# Reading a nanobody interface with a single-stranded DNA-binding protein

The starting design is a 119-residue nanobody that lies across the strands of a bacterial single-stranded DNA-binding protein, making much of its contact through CDR2.

Target sequence: MNSVSLTGYLVANIESTEKGFVNFLLIAPRSASPGGTPRTDAIPCSCSGSEAAFAKAYLKKGSNIKVTGSIRVYGKEWCVNVNKISIGT

Starting nanobody: EVQLVESGGGLVQPGGSLRLSCAASGFTISDYLMSWVRQAPGKGLEWVSYIFEPLNMINYADSVKGRFTISRDNSKNTLYLQMNSLRAEDTASYYCARGFVLDGDPGVWGQGTLVTVSS

A model of the two together, with the target as the first chain:
Amino acid sequence: MNSVSLTGYLVANIESTEKGFVNFLLIAPRSASPGGTPRTDAIPCSCSGSEAAFAKAYLKKGSNIKVTGSIRVYGKEWCVNVNKISIGT
Amino acid sequence: EVQLVESGGGLVQPGGSLRLSCAASGFTISDYLMSWVRQAPGKGLEWVSYIFEPLNMINYADSVKGRFTISRDNSKNTLYLQMNSLRAEDTASYYCARGFVLDGDPGVWGQGTLVTVSS
Repeated sequence: MNSVSLTGYLVANIESTEKGFVNFLLIAPRSASPGGTPRTDAIPCSCSGSEAAFAKAYLKKGSNIKVTGSIRVYGKEWCVNVNKISIGT
Repeated sequence: EVQLVESGGGLVQPGGSLRLSCAASGFTISDYLMSWVRQAPGKGLEWVSYIFEPLNMINYADSVKGRFTISRDNSKNTLYLQMNSLRAEDTASYYCARGFVLDGDPGVWGQGTLVTVSS
């Protein structure tokens, strides 16, 4: 099984697309240490088809979303290949 | 050893242009999300731009969109930031980073290069 579920937010509008794909960076907050600096992970996401159309139409800077999908690897890099986007908490 | 070395900073007049360079060693920049961040004197970190080549992702902070351009030369393993129409508020130390840096969560980054925009 190759499955991942993440929640996070966008720091920028959807700016670039590539031949039927919409790509974005999901910022996933981590638990902060008491008194420490908040930490985040920056998760590259890619979607196509109906999810790409949804992302382009509705996602913007500041959107809080949940994504479910799978990890896709190319060489030393990876992204989440998104199956489903849900807006909100 | 993984290193990032920024250069190209200096004093420039408002409306001027500068090109920053970030030479990487110990890893291949095209394999990673790469970013520029800046820190104005006495202020916190502000992300400026990022590039993730595998997905052709390039984005900019609203404060620099339309004026700054991130790019890379993979044959030189070097990241660039072209800064046009510079303003006094662009005065900061500029750092390149491997990964996305927000709110003081530093990954691999360099020592920085100072850009001063002043008459």

Numbering runs sequentially along each chain, without an antibody scheme. All structures and binding outcomes here are computed predictions, and none has been measured.

Binder L33, Y50, M57 and F100 gather around target L25, a hydrophobic strand residue, while binder W47 rests on target V11. Binder F52, P54 and L55 cover the neighboring surface around target P44, Y74, E77 and C79. Hydrogen bonds and salt bridges complete the interface. Each candidate makes its swaps in the running best, which is initially this design.

## The CDR2 tip and its surroundings

Candidate 1 pairs L55S with L102I and ranks worse than the start. Binder L55 ordinarily lies against target N23, P44, S46 and C79, with a backbone hydrogen bond to N23, whereas binder L102 only grazes the target. The variant has no reliable pose. Losing leucine's nonpolar bulk at 55 is a plausible cause, though the swaps cannot be separated.

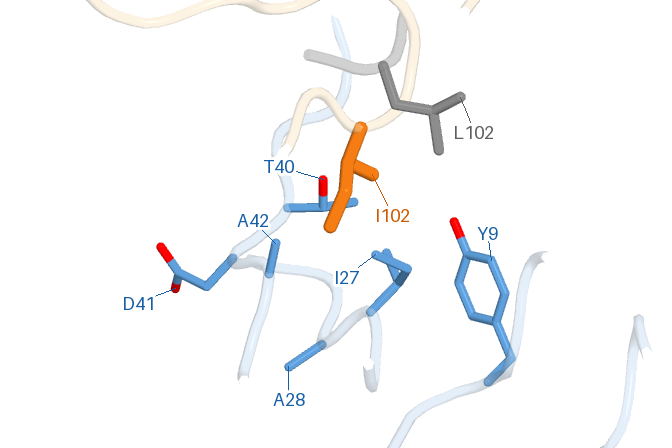
L102I is overlaid on the earlier pose near target Y9, I27 and T40, with the old side chain gray, the new one orange and target residues blue. Dashes in these pictures mark polar contacts in a single prediction; the description keeps to bonds found in a majority of the models.

Candidate 2, with L33Q and L102K, is expected to reduce affinity sharply. Glutamine puts a polar amide where leucine meets target L25, and lysine brings a charge near target Y9 and I27. The binder cannot be placed with confidence, so a mismatch with this largely nonpolar surface remains an inference.

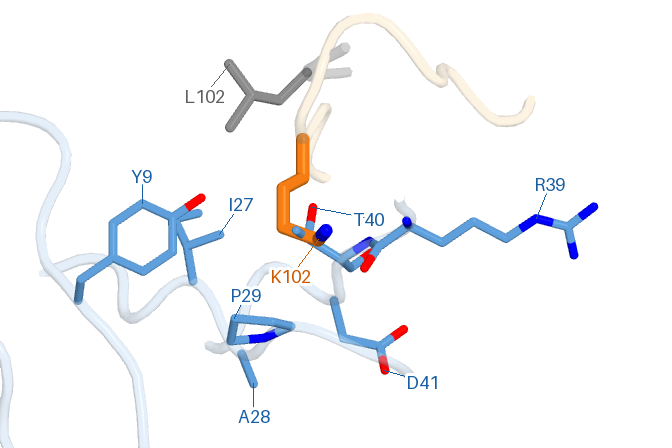
L102K is superimposed on the earlier pose beside target Y9, I27 and R39.

In candidate 3, P54R and L55F are predicted to be tolerated, ranking about level with the start. Arginine gives up proline's contact with target Y74 but forms a salt bridge to target E77. Phenylalanine keeps the backbone hydrogen bond and still covers target N23, P44 and C79, though no longer S46. Position 55 therefore seems able to hold another large hydrophobe. The start remains the running best.

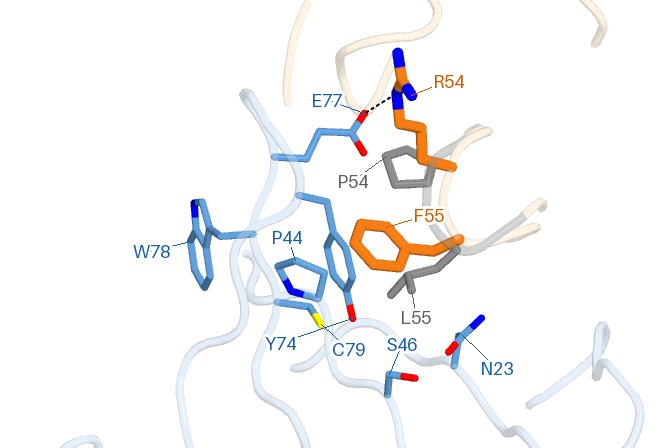
P54R and L55F appear with target N23, P44, E77 and C79.

## CDR1 and the CDR2 aromatics

Candidate 4 introduces D31Y and Y32K, a predicted gain, and becomes the running best. Both positions only brush target E77, before and after. Removing an aspartate and adding a lysine may suit the neighborhood of that negative glutamate. Elsewhere, binder L55 now reaches target Y74 and binder L102 settles against target Y9, so a small shift in seating could also contribute. Both swaps carry forward.

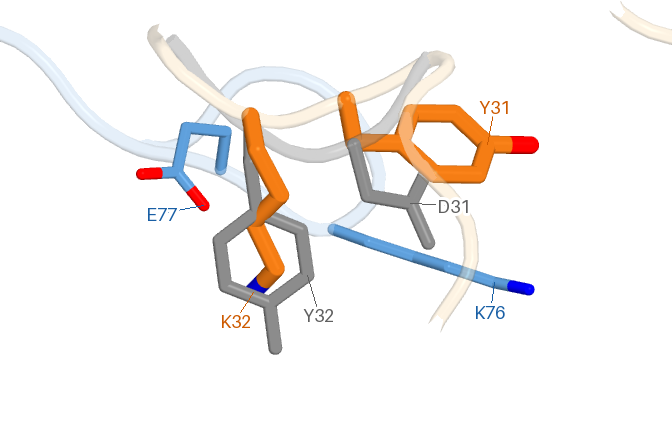
D31Y and Y32K are shown beside target K76 and E77.

Y31S and F52V, in candidate 5, rank far worse than the new running best. The ring of binder F52 lies against target P44 and E77, while binder Y31 is peripheral. No dependable pose emerges. Valine is hydrophobic, but it may be too short to replace the ring's broad contact.

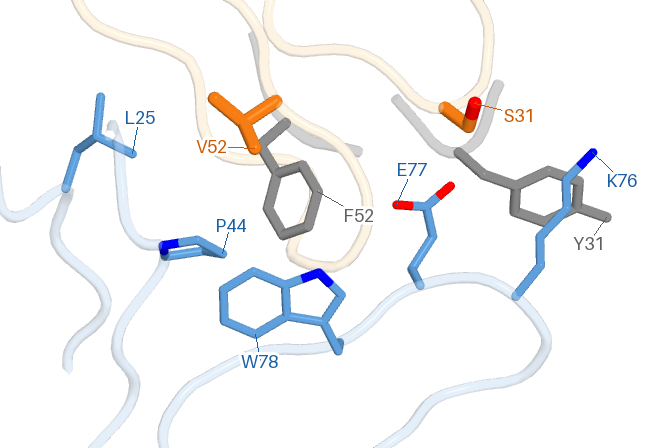
Y31S and F52V are drawn with target L25, P44 and E77.

Candidate 6 combines Y50A with L55V and is predicted to be severely damaging. Alanine removes the ring that meets target L25, and valine shortens the side chain reaching toward target P44, Y74 and C79. The new contacts are uncertain, but trimming both residues probably leaves gaps in the interface.

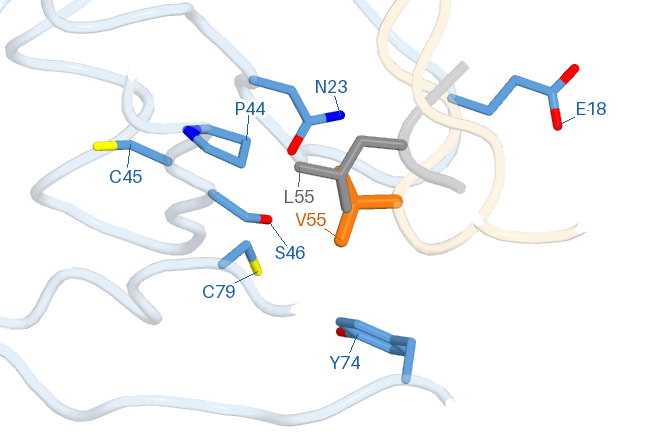
L55V is shown among target N23, P44, Y74 and C79.

## CDR3 and the strand surface

For candidate 7, L102F and D103F bring a predicted loss. Leucine at 102 rests on target Y9 and V11, yet the larger phenylalanine only skims them. At 103, a faint contact with target T37 gives way to equally faint ones with Y9 and P38. Binder D105 regains a contact with target R39, but neither new ring appears to find a snug seat.

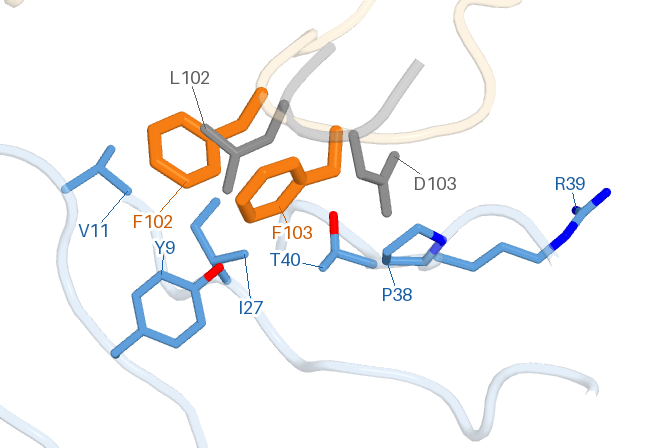
L102F and D103F appear near target Y9, V11 and P38.

Candidate 8 carries L55G and D103V and ranks far worse, with no trustworthy pose. Binder D103 has little direct contact to lose, whereas glycine at 55 deletes a well-seated side chain and can loosen the loop. That reading agrees with the serine and valine variants at 55, although losing the aspartate may matter too.

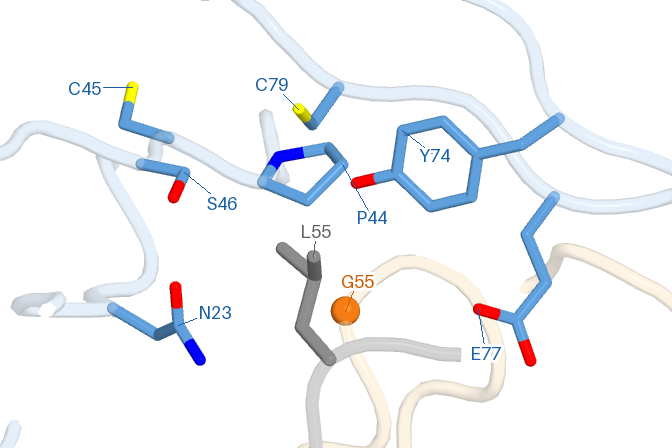
L55G is drawn against target N23, P44, S46 and C79.

## Around target L25 and the CDR1 edge

Y31W and Y50M make up candidate 9, which is expected to reduce affinity. Tryptophan spreads over target Y74, G75 and E77, where tyrosine hardly makes contact, and methionine still meets target L25. Binder M57 gains target P44, while binder W47 loses target A12. The contacts do not clearly explain the loss, though a flexible methionine may support this region less well than a ring.

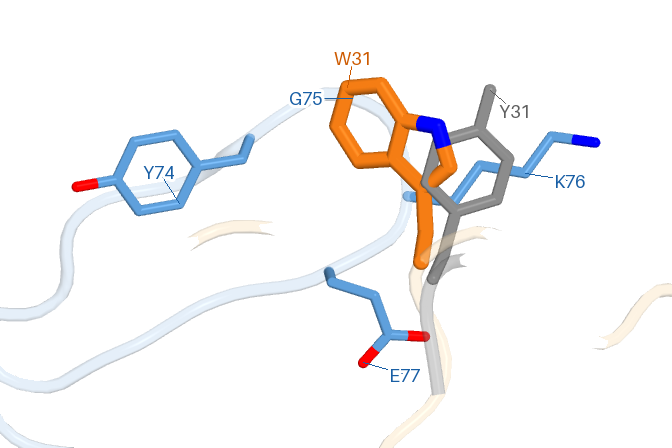
Y31W is shown with target Y74, G75 and E77.

Candidate 10, with Y31V and L33Q, ranks worse. Valine makes no lasting contact, and glutamine only grazes target L25, A42 and P44 in place of leucine's firm contact with L25. Binder W47 also comes away from target V11 and A12. Both candidates containing L33Q lose ground, suggesting that an amide sits poorly on this nonpolar patch.

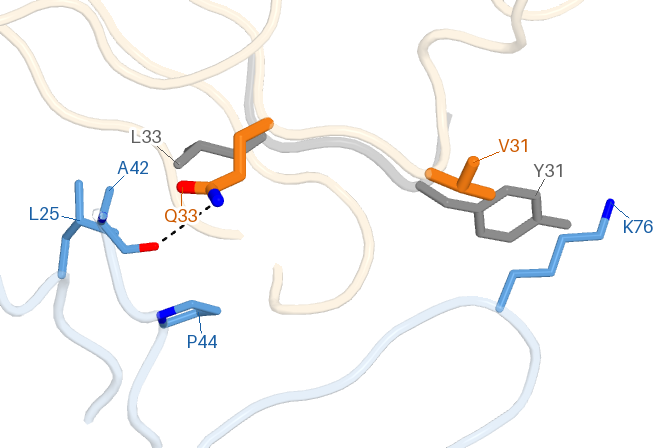
Y31V and L33Q appear with target L25, A42, P44 and K76.

In candidate 11, Y50F and M57L are expected to enhance affinity, and both enter the running best. Phenylalanine still meets target L25, and leucine covers target N23, F24 and L25 as methionine does. Binder L102 loosens from target Y9. With the swapped residues keeping the same partners, the contacts offer no clear explanation. Shedding a hydroxyl may make burial easier, and leucine has less flexibility to lose on binding than methionine, but neither swap can be credited alone.

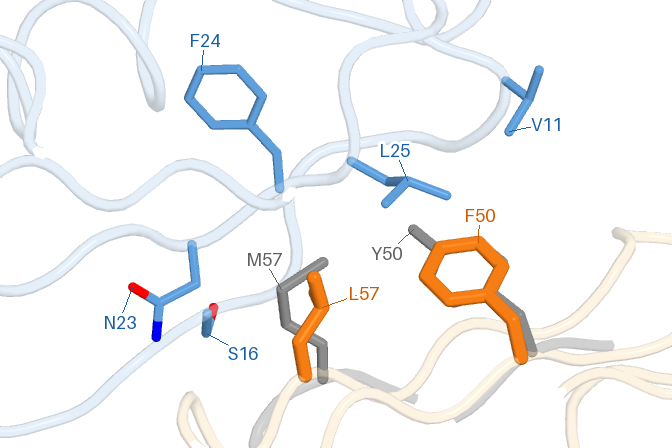
Y50F and M57L are drawn beside target V11, N23, F24 and L25.

Candidate 12 makes the swaps Y31F and D103F, for a large predicted loss. In the running best, binder Y31 now rests against target E77, and phenylalanine preserves that contact. Binder F103 lies on target P38 and T40, where aspartate only brushes T37. These contacts do not account for the drop, although every replacement of D103 accompanies a loss.

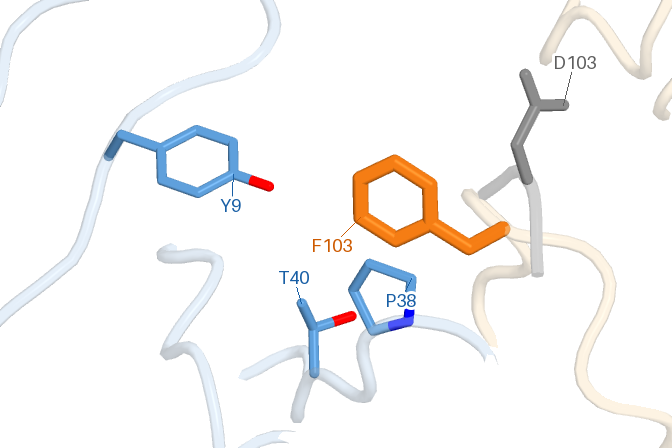
D103F is shown near target Y9, P38 and T40.

Y31K with P54S, candidate 13, is predicted to be damaging. Lysine hardly reaches target E77 despite their opposite charges, so the tyrosine's contact is lost without a salt bridge in return. Serine keeps proline's contact with target Y74, though it may brace the loop less well.

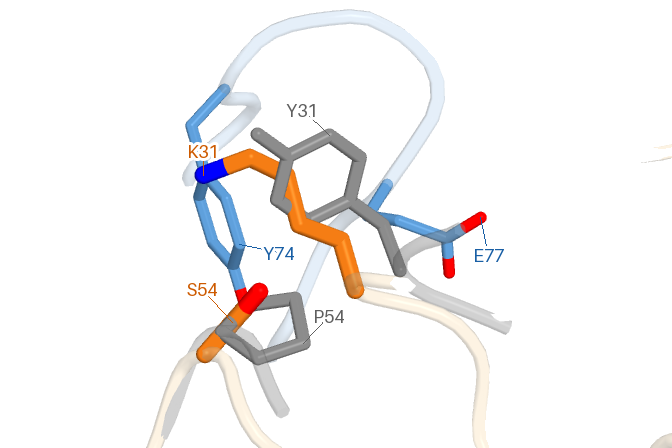
Y31K and P54S appear alongside target Y74 and E77.

## The hydrophobic face from target I27 to C79

Candidate 14 joins L33M to F50G and ranks far worse. Both original side chains press on target L25, and the variant finds no convincing pose. Removing the ring probably opens a cavity that methionine at 33 cannot fill, in line with the alanine variant at 50.

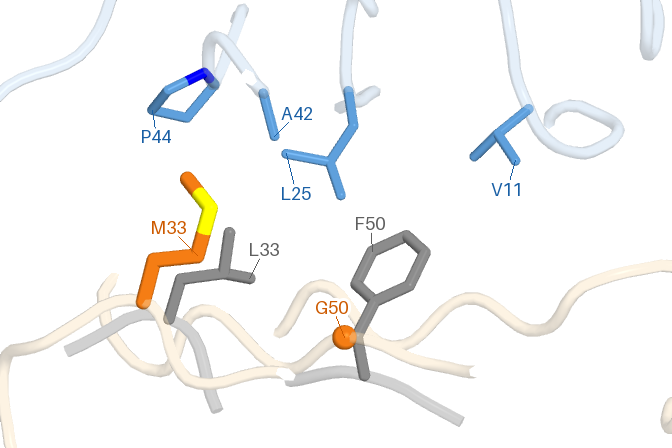
L33M and F50G are shown with target V11, L25, A42 and P44.

With Y31L and L55E, candidate 15 is expected to reduce affinity greatly. It removes the ring beside target E77 and puts a carboxylate where leucine nestles among target P44, Y74 and C79. Its placement is unresolved, but burying a charge without a partner is generally costly and could explain the result.

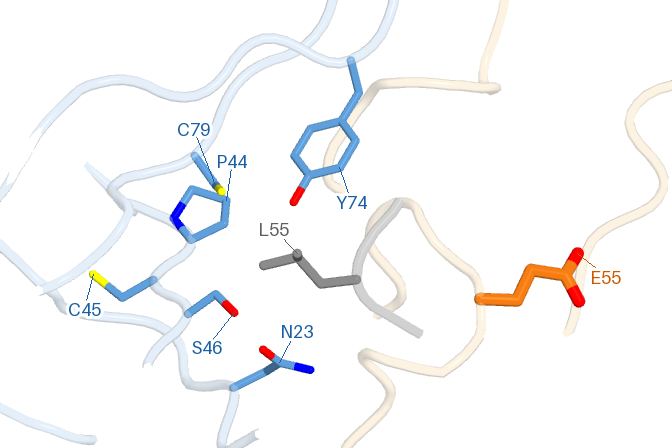
L55E is laid onto the earlier pose among target N23, P44, Y74 and C79.

Candidate 16 contains L33P and F52L, a steep predicted loss that leaves the pose in doubt. Proline replaces the leucine on target L25 and may distort the binder's backbone. Leucine at 52 lacks the flat face that phenylalanine offers target P44. As with F52V, the result hints at a preference for a ring without isolating it.

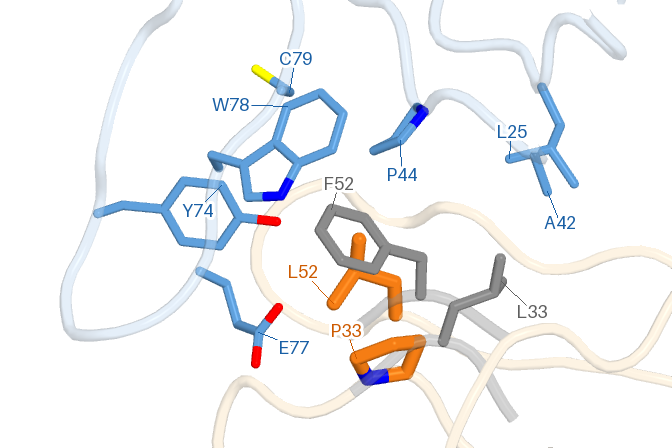
L33P and F52L are drawn with target L25, P44 and E77.

L102V and G107A, in candidate 17, are predicted to be advantageous and join the running best. Leucine at 102 only skims target Y9, I27 and T40, whereas valine sits against I27. A compact side chain may fit here better than the larger isoleucine, lysine or phenylalanine. Position 107 has no persistent target contact before or after, but alanine could contribute by stiffening CDR3.

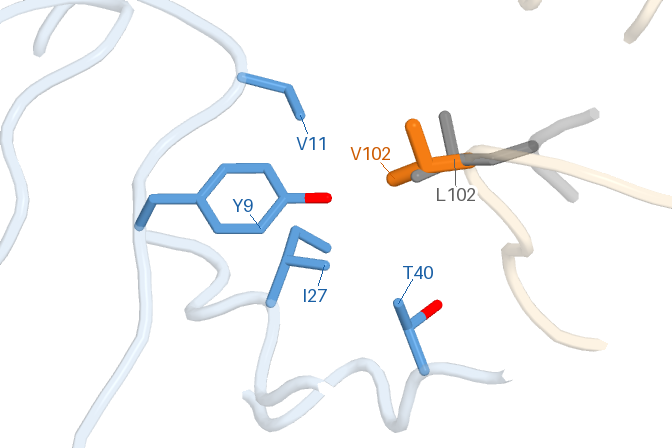
L102V appears beside target Y9, V11, I27 and T40.

Candidate 18 brings in Y31H and F50R and ranks far worse. Histidine replaces the tyrosine on target E77, and arginine replaces the ring on target L25. No reliable pose is available to inspect, but a charge within the hydrophobic cluster seems the likelier problem.

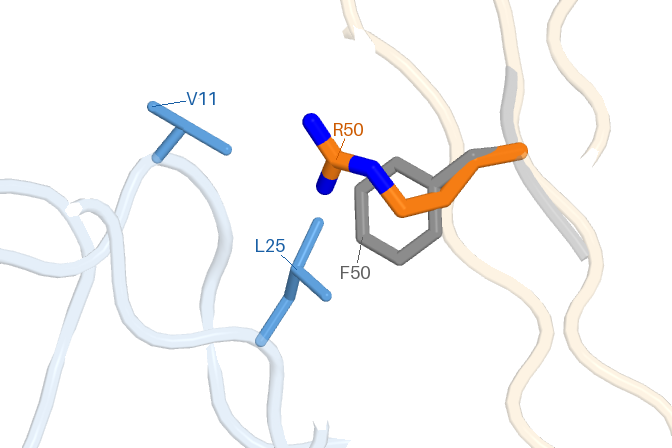
F50R is overlaid on the earlier pose near target V11 and L25.

## The whole interface

The best design overall is candidate 17, which carries D31Y, Y32K, Y50F, M57L, L102V and G107A. It ranks far better than the start, and its interface is predicted with moderate confidence.

Final nanobody: EVQLVESGGGLVQPGGSLRLSCAASGFTISYKLMSWVRQAPGKGLEWVSFIFEPLNLINYADSVKGRFTISRDNSKNTLYLQMNSLRAEDTASYYCARGFVVDGDPAVWGQGTLVTVSS

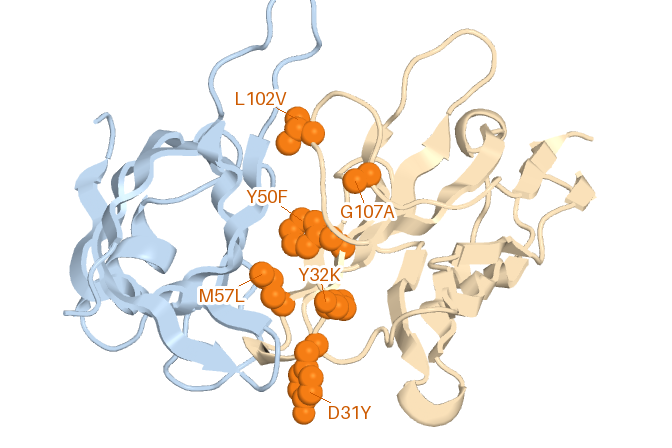
The final complex shows the target in pale blue and the binder in pale orange, with side chains that differ from the start as orange spheres.

Because the swaps come in pairs, preferences at single positions are inferences. The predictions favor a nonpolar cluster around target L25: leucine at binder 33, an aromatic ring at 50, with phenylalanine in the best design, and leucine at 57. Binder W47 and F100, never varied, extend this cluster to target V11. Over target P44 and its neighbors, they favor phenylalanine at binder 52 and a large hydrophobe at 55, either leucine or possibly phenylalanine.

At the edges, the favored design sets binder Y31 and K32 against target E77, with the lysine now forming a salt bridge. It places a compact valine at 102 against target I27 and keeps aspartate at 103. It also retains the hydrogen bond from binder N56 to target E18, and the salt bridges from binder D62 and K65 to target K61 and E15, respectively.

The predictions argue against small or charged residues at binder 50 and 55, glutamine or proline at 33, loss of the ring at 52, and extra aromatic bulk at 102 and 103. They favor closely fitted hydrophobic side chains over the target's strands, with complementary charges around the rim.